The starting design is a 94-residue minibinder that rests its first helix and third strand against the target, 4-oxalocrotonate tautomerase from Alphaproteobacteria.

Target: MTMAITTIRIDYASLPDGFDQSRKDAVAEAIESQLRDSGIKADASDVISHLKIELPTCGLAAAATVLADLGLI

Starting design: SSLAEILARIVATLRKIADDVEKDYKEALKNYSSLTEKIGPWTIVGALPSLAEAVLEAAKGAKRILYFTLQFEDPDEPFEPEKNILVIIYIEPN

Predicted complex (target, then binder):
Amino acid sequence: MTMAITTIRIDYASLPDGFDQSRKDAVAEAIESQLRDSGIKADASDVISHLKIELPTCGLAAAATVLADLGLI
Amino acid sequence: SSLAEILARIVATLRKIADDVEKDYKEALKNYSSLTEKIGPWTIVGALPSLAEAVLEAAKGAKRILYFTLQFEDPDEPFEPEKNILVIIYIEPN
Repeated sequence: MTMAITTIRIDYASLPDGFDQSRKDAVAEAIESQLRDSGIKADASDVISHLKIELPTCGLAAAATVLADLGLI
Repeated sequence: SSLAEILARIVATLRKIADDVEKDYKEALKNYSSLTEKIGPWTIVGALPSLAEAVLEAAKGAKRILYFTLQFEDPDEPFEPEKNILVIIYIEPN
């Protein structure tokens, strides 16, 4: 059975002004925890210019809602 | 449209695409790899990876870009980016 995977890229340059970019690695860990607390098996990492989020495609809509609530998209 | 309404439409669009991928990813890739729509000031582009790179370069300097790479594969077939990846890009111009 094929597992569909979605990768979300959020460029740090396009984030709202209130976003604290001094601790990008901690932000990635917090986002990963928020997504996992919502039942989404997500991995989030800081890759310098952007935040990279990987998750099963079946969880994409729920993840997009979480990210929108956090102001990330 | 307000930002909240735009984001709700984006989430709804992503839900539909995700559902279609889960049902039949080859058909979804065919249907969405040439998608171009407008939601208020935002443009949605569906593309294969090589075209997606050109779209992102052309959109350089946009106010916001939301970039979603949907990867799907069949373990019985070789993975190839142009056959197994759908890119959805939302662009808000300046």

Along the binder's helix, Leu7 meets target Ile73, Val11 and Leu14 share target Ala64, Arg15 lies against target Ala61, and Glu22 reaches target Cys58. From the strand, Leu70 leans on target Leu60. All structures and binding effects here are computed estimates that only experiments could confirm. Each trial makes replacements in the reference, the best binder so far.

Trial 1. Computationally, the binder carrying Phe68 to Ile, Leu70 to Ser and Asp74 to Val binds less favorably than the reference. No reliable pose emerges. Trading Leu70 for a small polar residue may cost the hydrophobic contact with target Leu60, but the replacements are not tested separately.

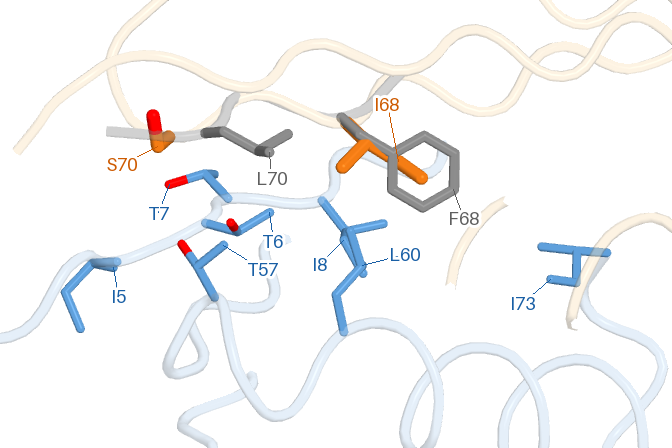
Phe68 to Ile and Leu70 to Ser near target Ile8, Leu60 and Ile73, with old side chains gray, new ones orange and target residues blue. In every panel, a dashed line is a polar contact in that particular model; the text counts only contacts that most of the models share.

Trial 2. The predicted effect of Glu22 to Ala on binding is neutral. Alanine gives up the contact with target Cys58 and only grazes target Thr2, so that contact appears dispensable.

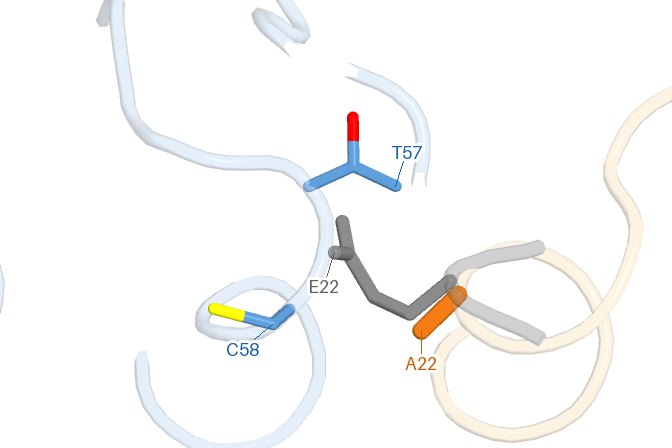
Glu22 to Ala near target Thr57 and Cys58, with the old binder overlaid on the new pose.

Trial 3. Carrying Ala18 to Phe, the binder is expected to bind like the reference. Alanine skims target Thr57, whereas the ring reaches target Ile8, Leu60 and Ala64. Binder Arg15 loses target Ala61, perhaps offsetting the added hydrophobic contact.

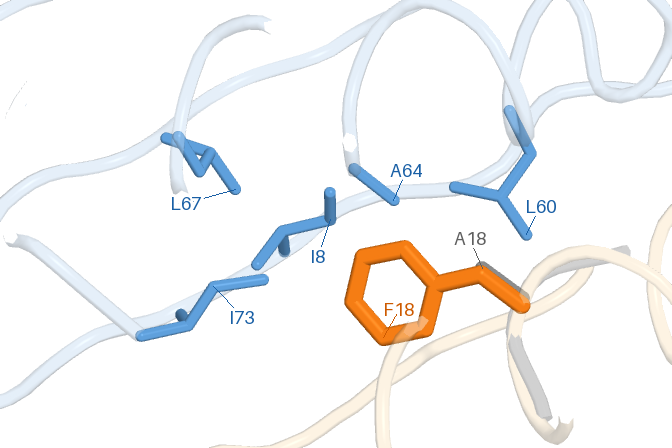
Ala18 to Phe near target Ile8, Leu60 and Ala64, with the old binder overlaid on the new pose.

Trial 4. For Arg64 to Tyr, predicted binding is lower. This strand arginine only brushes target Ser14, and the variant cannot be placed confidently, so the contacts leave the loss unexplained.

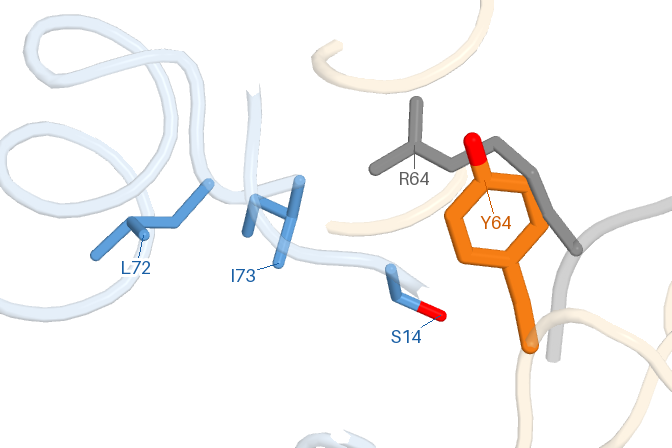
Arg64 to Tyr beside target Ser14, Leu72 and Ile73.

Trial 5. Binding is modelled for Ile65 to Gly, Tyr67 to Gln and Pro75 to Thr, which together hurt it. The original residues lightly touch target Ser14, Arg9 and Thr2, respectively, and the new pose is uncertain. Flexible glycine may loosen the strand, though its role is not isolated.

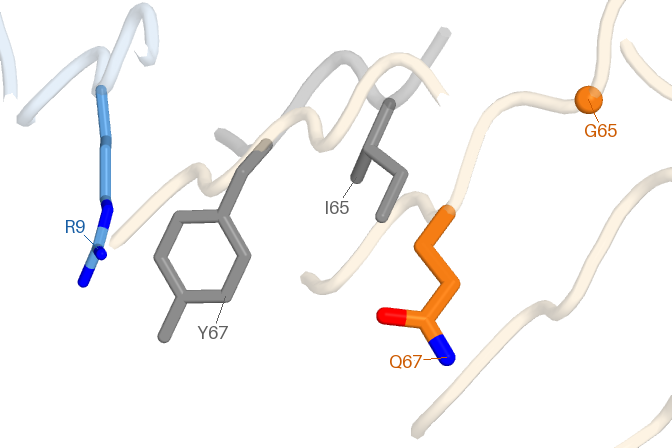
Tyr67 to Gln and Ile65 to Gly, overlaid on the earlier pose, with target Arg9.

Trial 6. Tyr67 to Pro, Leu70 to Pro and Pro75 to Glu against the target: unfavorable, by prediction. The contact of Leu70 with target Leu60 cannot be followed, as the variant has no dependable pose. Proline lacks a backbone NH and suits strands poorly, a plausible cause.

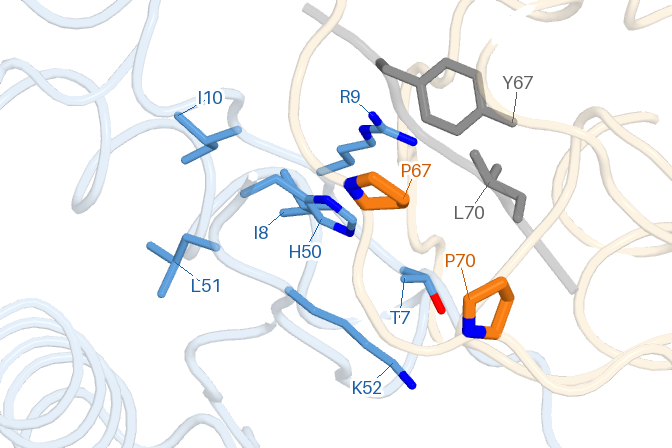
Leu70 to Pro and Tyr67 to Pro, overlaid on the earlier pose near target Thr7, Ile8 and Arg9.

Trial 7. Computationally, the binder carrying Val11 to Ile binds far more favorably than the reference. Valine contacts target Ala64, while isoleucine, one carbon larger, spans target Ala61, Ala64 and Thr65. It probably fills the space over these small helical residues better. Binder Arg64 also gains a hydrogen bond to the backbone of target Leu72. This variant becomes the reference.

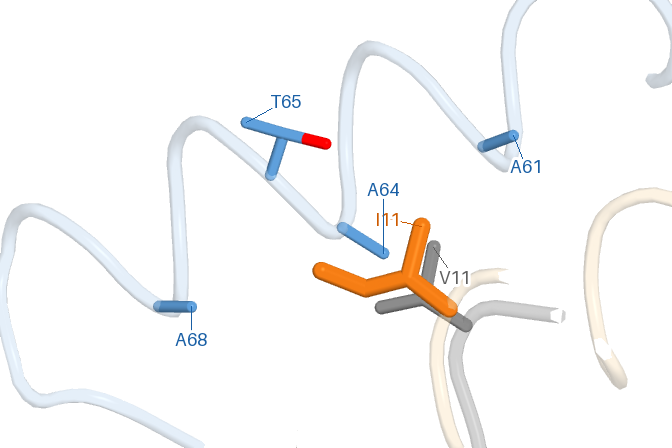
Val11 to Ile beside target Ala61, Ala64, Thr65 and Ala68.

Trial 8. The computed effect of Leu66 to Asp is strongly negative. Leucine rests on target Ile73, but aspartate sits against target Ser14 in a shifted pose. Binder Tyr67 and Phe68 gain contacts, while Leu14 loses target Leu60, Ala18 loses target Thr57, and the new Arg64 hydrogen bond disappears. A charge seems poorly suited to this hydrophobic spot.

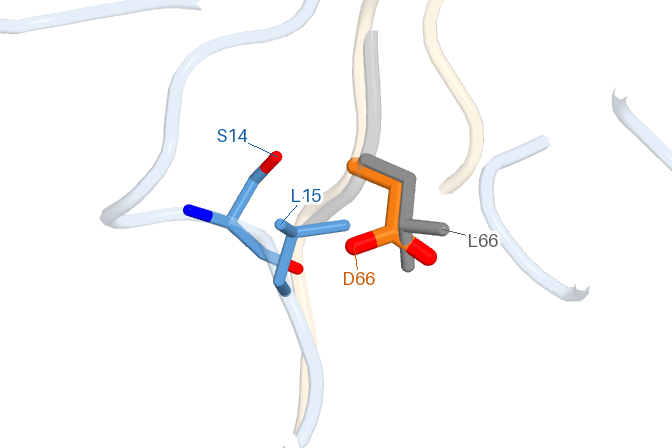
Leu66 to Asp near target Ser14 and Leu15, with the old binder overlaid on the new pose.

Trial 9. Carrying Glu22 to Trp, the binder is predicted to bind worse than the reference. The contact with target Cys58 goes, and tryptophan finds no lasting partner. Since alanine is tolerated here, bulk is a likelier problem than the missing glutamate.

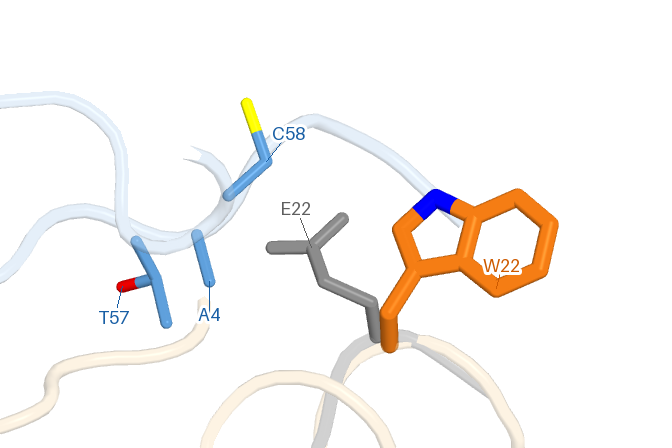
Glu22 to Trp near target Ala4, Thr57 and Cys58.

Trial 10. For Lys63 to Ala, modelled binding is much lower. Lysine makes only glancing contact with target Ser14, and the variant's placement is unresolved. The contacts do not account for so large a drop.

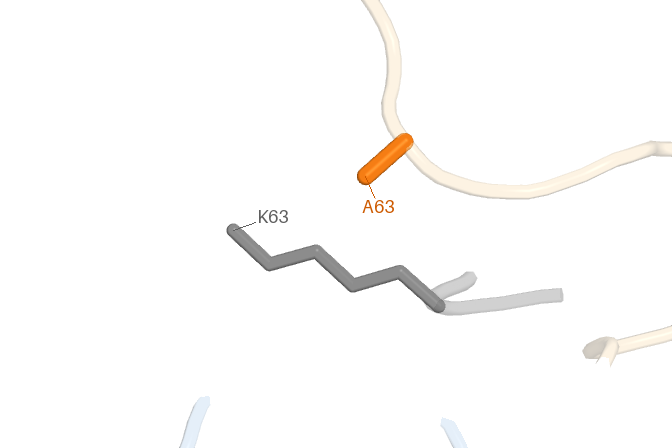
Lys63 to Ala, overlaid on the earlier pose, with no target residue near enough to draw.

Trial 11. Binding is modelled for Leu7 to Lys, which helps greatly. Leucine by now only grazes target Ala68 and Ile73. Lysine hydrogen bonds to the backbone of both and lies along Ile73, suggesting that this site suits a long aliphatic stem with a donor at its tip. Binder Ile10 and Trp42 also close on target Ile73, and Arg64 swaps its hydrogen bond to target Leu72 for packing, although contacts with target Thr6 and Thr57 lapse. Lys7 joins Ile11 in the reference.

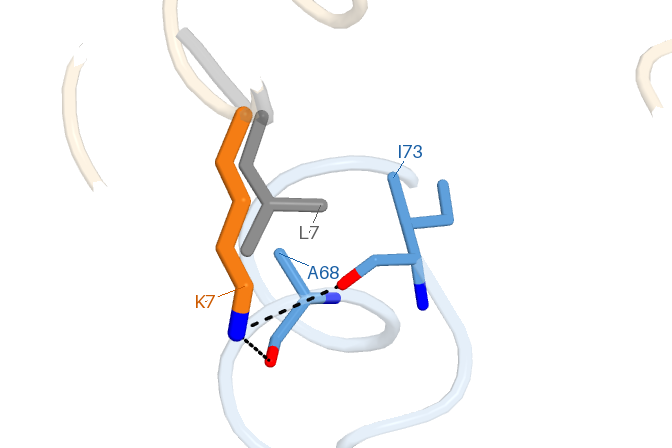
Leu7 to Lys beside target Ala68 and Ile73.

Trial 12. Ile65 to Val against the target: no appreciable predicted effect. Both residues hydrogen bond to target Ser14 through their backbone, which presumably makes the small trim unimportant. The reference stays.

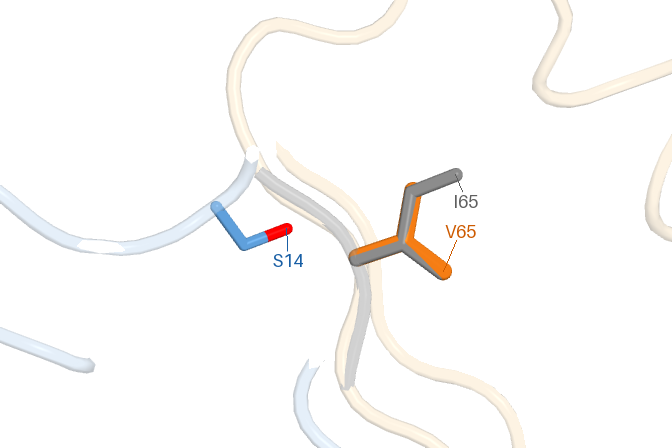
Ile65 to Val beside target Ser14.

Trial 13. Computationally, the binder carrying Lys63 to Leu, Thr69 to Tyr and Glu73 to Val binds far less favorably than the reference. Beforehand, Thr69 pairs backbones with target Thr7, while Lys63 and Glu73 scarcely reach the target. No trustworthy pose follows. Losing Lys63 may contribute, as trial 10 suggests, but the others could too.

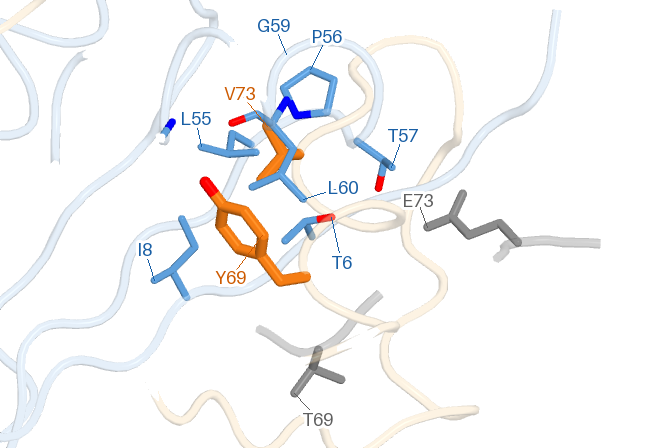
Thr69 to Tyr and Glu73 to Val, overlaid on the earlier pose near target Thr6, Ile8, Thr57 and Leu60.

Trial 14. The predicted effect of Ala18 to Ser, Tyr67 to Leu and Gln71 to Phe is neutral. Ser18 still meets target Leu60, and positions 67 and 71 keep their backbone pairing with target Arg9 and Ile5. Phe71 adds contact with target Thr7, but the hydrogen bonds from Tyr67 to target Asp11 and from Lys7 to target Ala68 are lost. These and other gains and losses may cancel, and nothing is carried forward.

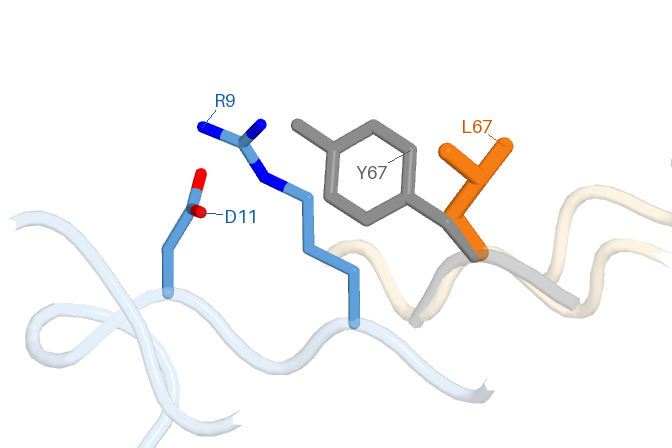
Tyr67 to Leu beside target Arg9 and Asp11.

Trial 15. Carrying Arg64 to Thr, the binder is expected to bind worse than the reference. Arginine now hydrogen bonds to the backbone of target Ser14 and lies across target Ser14, Pro16 and Leu72. Threonine holds none of these. With tyrosine also unfavorable, the position seems to need arginine's flexible reach or its charged tip.

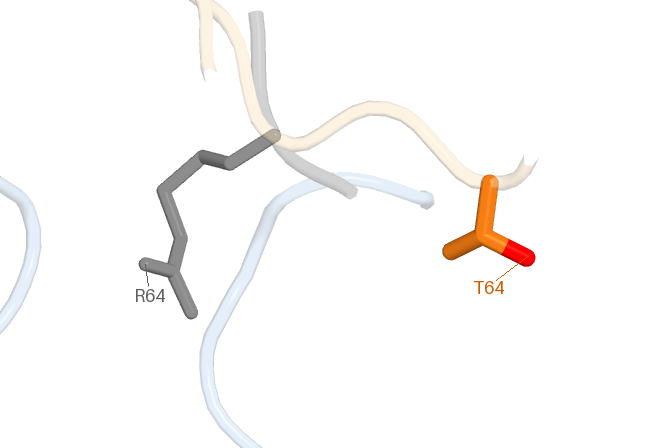
Arg64 to Thr, with the old binder overlaid on the new pose and no target residue near enough to draw.

Trial 16. For Ile65 to Val, Tyr67 to Ile and Tyr90 to Leu, predicted binding is higher. Val65 keeps the bond to target Ser14, and Ile67 keeps the pairing and packing with target Arg9 while losing the bond to target Asp11. On the fourth strand, Leu90 brushes target Ile73, where tyrosine has no stable contact. Binder Leu70 gains target Thr57, while Arg64 and Ile89 lose packing. Beta-branched isoleucine may steady the strand, but no single replacement can be credited, and Val65 alone is neutral. All three are kept.

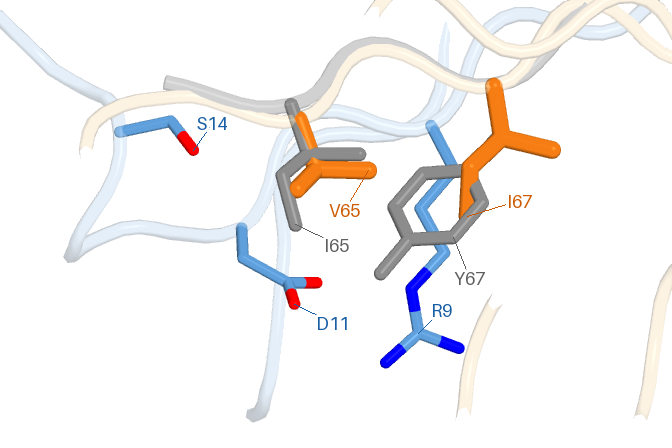
Tyr67 to Ile and Ile65 to Val beside target Arg9, Asp11 and Ser14.

This variant is the best overall and is predicted to bind far better than the start, with a confidently modelled interface. It carries Lys7, Ile11, Val65, Ile67 and Leu90.

Final design: SSLAEIKARIIATLRKIADDVEKDYKEALKNYSSLTEKIGPWTIVGALPSLAEAVLEAAKGAKRVLIFTLQFEDPDEPFEPEKNILVIILIEPN

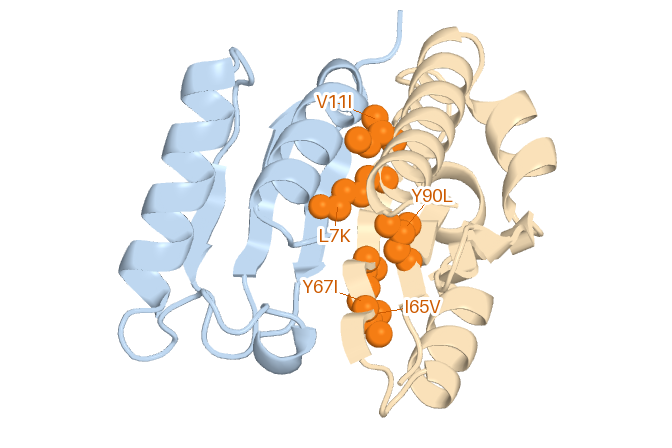
The final complex, with the target pale blue, the binder pale orange and side chains that differ from the start as orange spheres.

The predictions favor a binder that holds this target with both a helix and a strand. On the helix, the clearest preferences are lysine at 7, donating to the backbone of target Ala68 while lying against target Ile73, and isoleucine at 11, covering target Ala64 and Thr65. Binder Ile10 and Trp42 add hydrophobic cover for target Ile73, as Leu14, Ala18 and Phe68 do for target Leu60.

On the strand, binder positions 67, 69 and 71 pair backbones with target Arg9, Thr7 and Ile5, and positions 67 and 71 accept some variety in side chain. The predictions also favor keeping Lys63, Arg64 and a hydrophobic residue at 66. They disfavor aspartate at 66 and tryptophan at 22 and, on the weaker evidence of combined replacements, proline or glycine within the strand.